The target was an RNA-binding protein from Thermoprotei.

Target sequence: MISLGKNEIRIGKAGLSKEVAEEIKRRLEEEGEVMVRINKNLIALGEDRKEIAKKAAELVSAELVEVRGFTFILRKSKGGEAAH

Starting nanobody, numbered sequentially rather than by an antibody scheme: QVQLVETGGGLVQPGGSLRLSCTASGFSVSDYFMTWYRQAPGKQRELVAVINVSGSTTNYTDSVRGRFTISRDNTKNMVYLQMNSLKPEDTAVYYCNVFGNYSWGQGTQVTVSS

All structures and outcomes below came from computation, and none was measured.

## Trial 1: Isoleucine at 33

Here F to I at binder position 33 was examined, and predicted binding was diminished. In CDR1, F33 had formed a backbone hydrogen bond with target L16 and rested against L16, S17, A21 and L59. The variant could not be placed reliably. Isoleucine kept the hydrophobic character, but its shorter, branched shape probably could not cover this patch as a flat ring did.

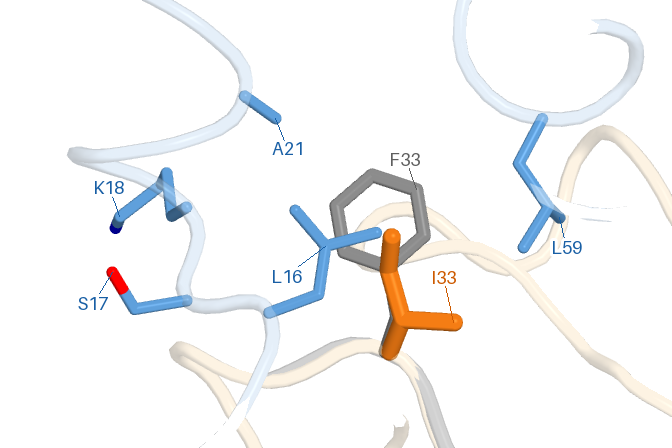
F to I at position 33 is overlaid on the earlier pose, with the old side chain gray, the new one orange, and target L16, S17, K18, A21 and L59 blue. Throughout, dashed lines are the polar contacts of just the one model drawn; the discussion ignores those that don't recur across predictions.

## Trial 2: Tryptophan at 50

The predicted effect of V to W at position 50 was weaker binding. This CDR2 valine had sat against K55 and L59 on a target helix. No dependable pose emerged with tryptophan, whose double ring may have been too large for the space.

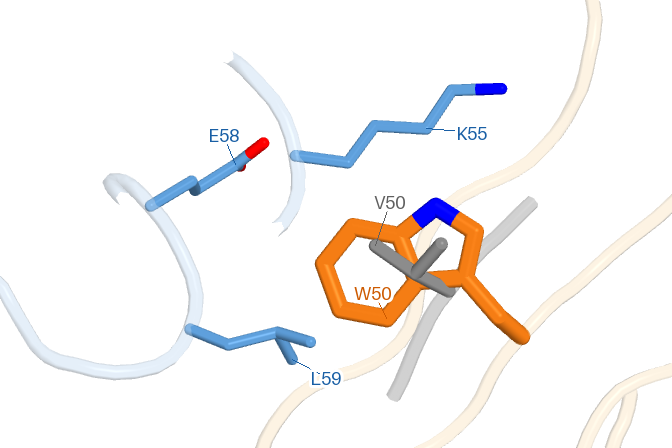
V to W at position 50 is shown with target K55, E58 and L59.

## Trial 3: Arginine at 30

Given S to R at position 30, the model expected essentially unaltered binding. S30, in CDR1, had only grazed target K18, and arginine found no lasting partner. The position appeared peripheral, and serine was retained.

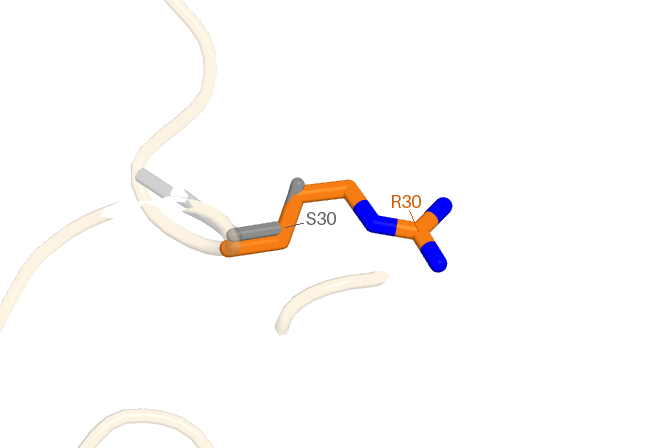
S to R at position 30 is shown, with no target residue near enough to draw.

## Trial 4: Valine at 33

When F to V at position 33 was introduced, the prediction was looser binding. The model found no trustworthy arrangement for the complex. Like isoleucine, valine branched close to the backbone and probably lacked the reach to span target L16, A21 and L59.

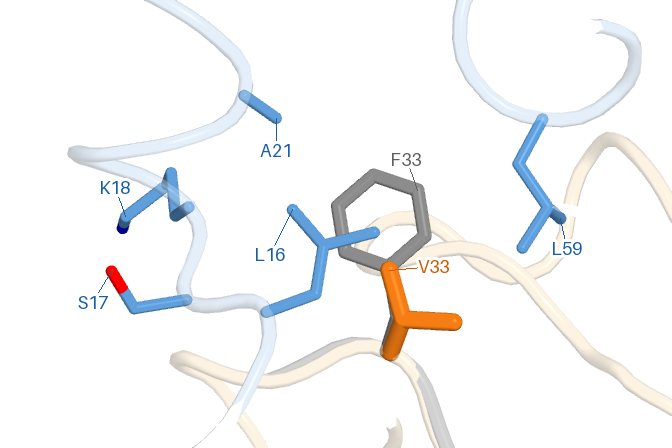
F to V at position 33 is overlaid on the earlier pose beside target L16, S17, A21 and L59.

## Trial 5: Alanine at 99

This trial examined F to A at position 99, which reduced computed binding. F99, in CDR3, had shared a backbone hydrogen bond with target L16 while nestling among L16 and the helix residues I52, K55, A56 and L59. The variant's placement was uncertain, but a methyl group would presumably have left this largely hydrophobic site unfilled.

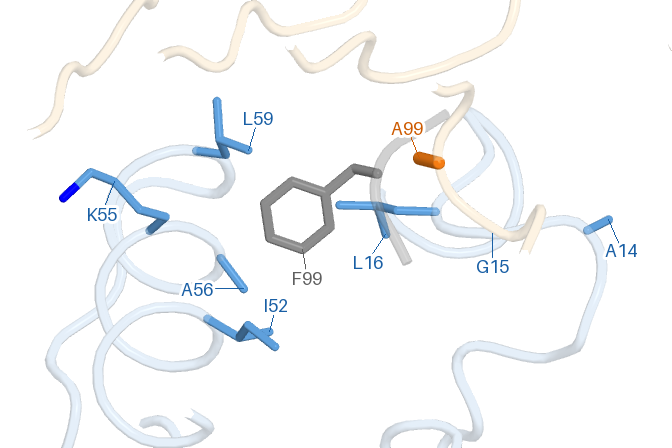
F to A at position 99 is overlaid on the earlier pose among target L16, I52, K55, A56 and L59.

## Trial 6: Isoleucine at 50

The expected effect of V to I at position 50 was that binding weakened. Only one carbon was added where valine had met target K55 and L59, yet the pose became unreliable. Together with the tryptophan result, this suggested little spare room against the helix. The starting sequence remained the working design.

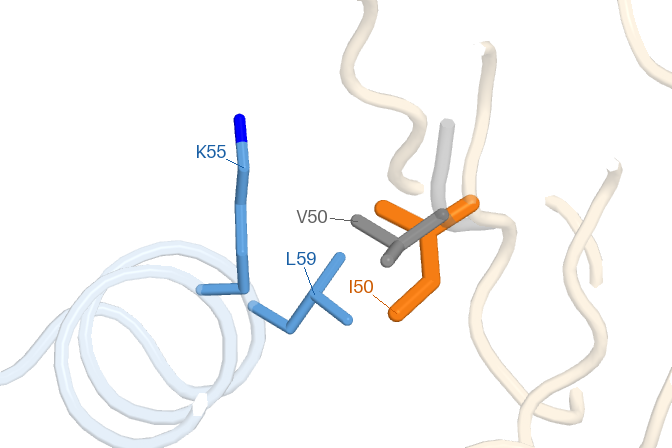
V to I at position 50 is shown with target K55 and L59.

## Trial 7: Isoleucine at 57, proline at 102

Given T to I at position 57 and Y to P at position 102, the model expected improved binding. In CDR2, T57 had merely brushed target E58 and L59, whereas I57 settled against L59, a suitable partner for a nonpolar side chain. In CDR3, Y102 had contacted target K13, N39, N41 and L42, and P102 kept K13 and N41.

Proline may have offset its smaller footprint by stiffening the loop, but neither substitution was tried alone, so neither could take the credit. Both entered the working design.

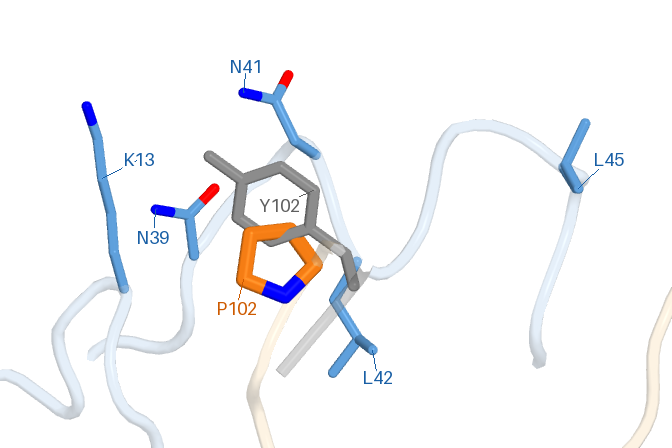
Y to P at position 102 is shown with target K13, N39, N41, L42 and L45.

## Trial 8: Leucines at 32 and 33

Introducing Y to L at position 32 and F to L at position 33 gave much looser predicted binding. Binder Y32 had lain against target A14 and S17, next to the patch covered by F33. Without these rings, the nanobody had no well-defined placement. The result fitted a need for an aromatic residue at 33, although the share due to position 32 was unknown.

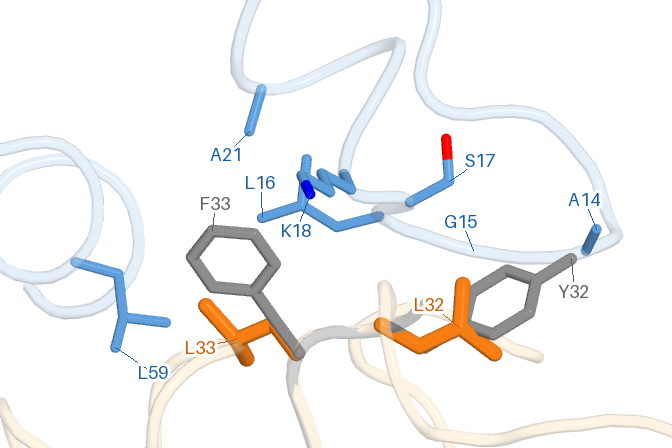
Y to L at position 32 and F to L at position 33 are overlaid on the earlier pose near target A14, L16, S17, A21 and L59.

## Trial 9: Tyrosine at 59

Here N to Y at position 59 was examined, and modelled binding was greatly diminished. The binder's N59, in CDR2, had leaned on target K55 and hydrogen-bonded to E58. The variant gave no reliable pose. Tyrosine could also donate a hydrogen bond, but its length and bulk probably did not fit the geometry of the small amide.

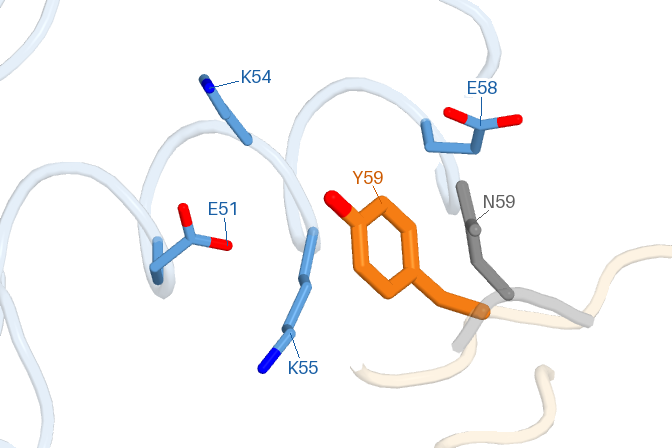
N to Y at position 59 is shown with target E51, K54, K55 and E58.

## Trial 10: Alanine at 102

The predicted effect of P to A at position 102 was far weaker binding. Proline had touched target K13 and N41, and with alanine the interface could not be resolved. Alanine offered neither the broad surface of the original tyrosine nor the rigidity of proline, which might explain why it could not stand in for them.

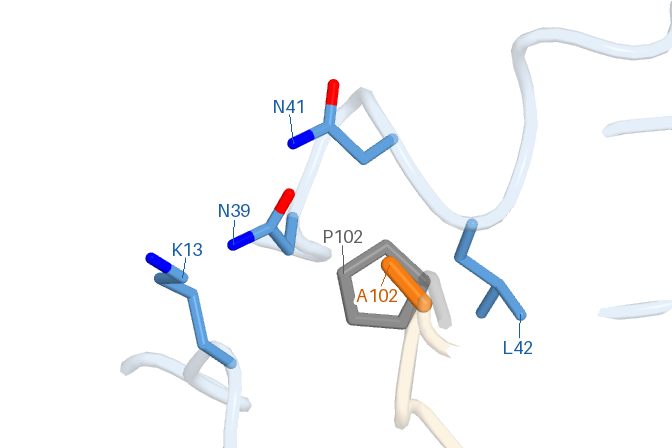
P to A at position 102 is shown with target K13, N39, N41 and L42.

## Trial 11: Isoleucine at 100, alanine at 102

Given G to I at position 100 and P to A at position 102, the model expected sharply diminished binding. G100, in CDR3, had skimmed target I11, G12, G15, N39 and L42, close to the patch under P102. No convincing pose remained. Because alanine at 102 was already damaging alone, this pair revealed little about position 100.

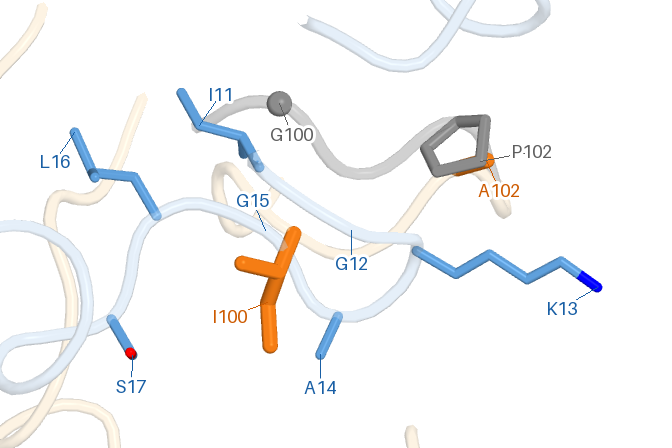
G to I at position 100 and P to A at position 102 are overlaid on the earlier pose beside target I11 through S17.

## Trial 12: Isoleucine at 100

When G to I at position 100 was introduced alone, computed binding was much looser. The complex was again poorly defined, even with P102 present. Glycine's light contacts probably reflected a close approach to the target with no room for a bulky side chain, although the loop may instead have needed glycine's backbone freedom.

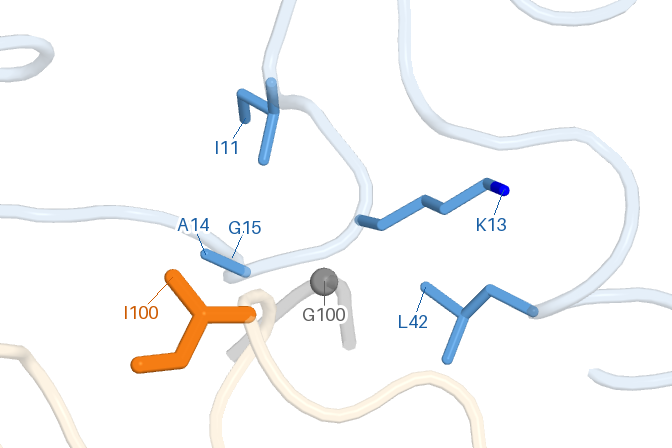
G to I at position 100 is overlaid on the earlier pose near target I11, K13, A14, G15 and L42.

## Trial 13: Tyrosine at 33

This trial examined F to Y at position 33, which enhanced predicted binding. Y33 preserved the backbone hydrogen bond to target L16 and the packing against L16, A21 and L59, while the S17 contact dropped away. Keeping the ring fitted the earlier results at this position. The hydroxyl made no identified hydrogen bond, however, so the contacts did not explain the gain. Y33 joined the working design.

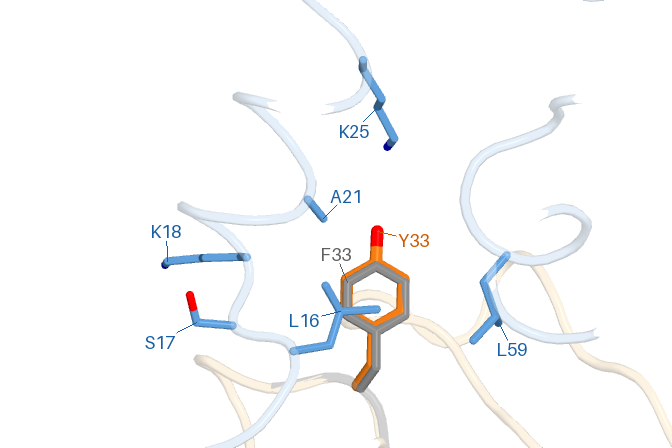
F to Y at position 33 is shown with target L16, S17, K18, A21, K25 and L59.

## Trial 14: Glutamine at 30, glutamate at 101

The expected effect of S to Q at position 30 with N to E at position 101 was much weaker binding. Binder N101, in CDR3, had hydrogen-bonded to the backbone of target K13, while S30 had scarcely reached K18. The variant could not be positioned with confidence. The earlier tolerance of arginine at 30 made glutamate the likelier cause, but it was never isolated.

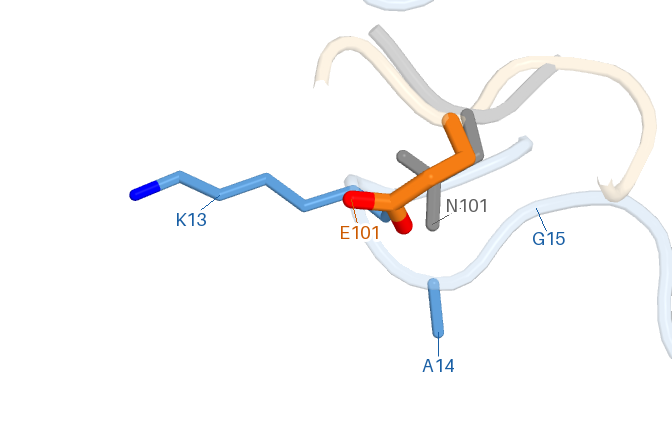
N to E at position 101 is overlaid on the earlier pose beside target K13, A14 and G15.

## Trial 15: Alanine at 102 alongside Y33

Given P to A at position 102, now in the design carrying Y33, the model expected greatly diminished binding. Proline had been resting on target K13, N41 and L42, and its removal again left the pose uncertain. The gain at position 33 evidently did not make it dispensable.

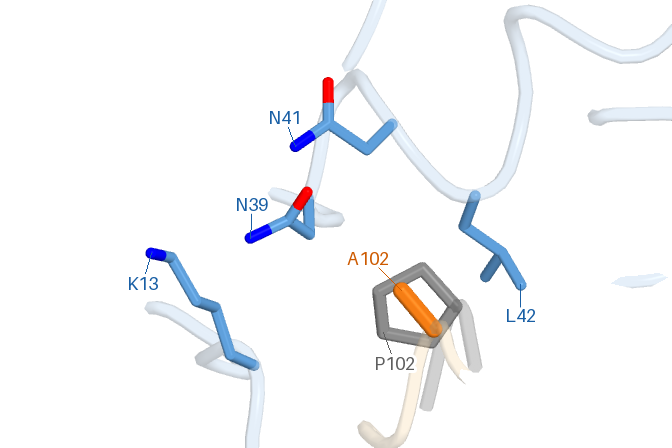
P to A at position 102 is overlaid on the earlier pose with target K13, N39, N41 and L42.

## Trial 16: Arginine at 101

Introducing N to R at position 101 led to tighter predicted binding. The hydrogen bond to the backbone of target K13 gave way to packing against A14. Elsewhere, binder Y33 picked up target S17, and P102 picked up N39. No salt bridge appeared for arginine, so its long side chain may have helped by settling the loops more closely on the target. R101 was carried forward.

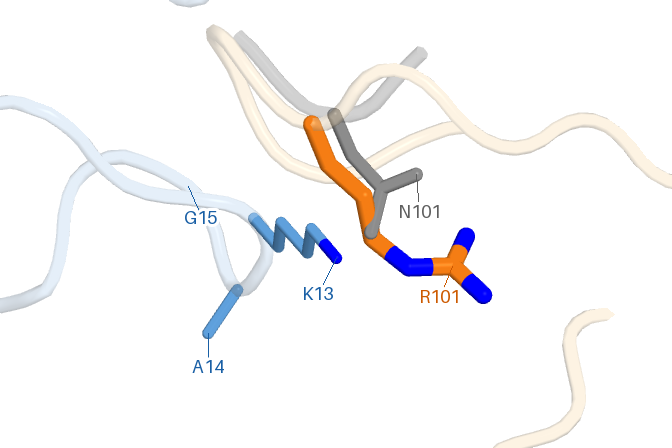
N to R at position 101 is shown with target K13, A14 and G15.

## What the predictions favored

The best design combined F to Y at position 33, T to I at position 57, N to R at position 101 and Y to P at position 102. Its predicted binding was far better than that of the starting nanobody, and its interface was modelled with moderate confidence.

Final sequence: QVQLVETGGGLVQPGGSLRLSCTASGFSVSDYYMTWYRQAPGKQRELVAVINVSGSITNYTDSVRGRFTISRDNTKNMVYLQMNSLKPEDTAVYYCNVFGRPSWGQGTQVTVSS

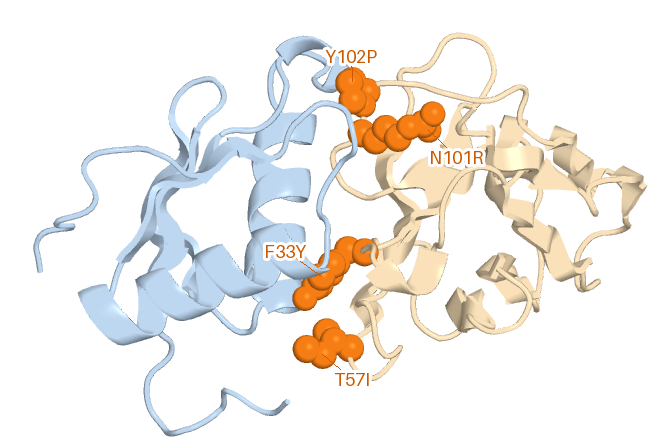
The whole final complex is shown with the target pale blue, the binder pale orange and the side chains that differ from the start as orange spheres.

The predictions favored aromatic residues at binder positions 33 and 99, each hydrogen-bonded through its backbone to target L16 and bridging that loop to the helix bearing L59. Tyrosine did best at 33, and phenylalanine was retained at 99. Along the helix, the model preferred a compact valine at binder position 50 and a small amide at 59, paired with target E58. In CDR3, it favored glycine at 100, arginine at 101 and proline over alanine at 102. A nonpolar isoleucine at 57 was supported only in combination with that proline.

The predictions argued against aliphatic residues at 33, loss of the ring at 99, added bulk at 50, 59 or 100, and alanine at 102. Leucine at 32 and glutamate at 101 were also suspect, although each was tried only as part of a pair.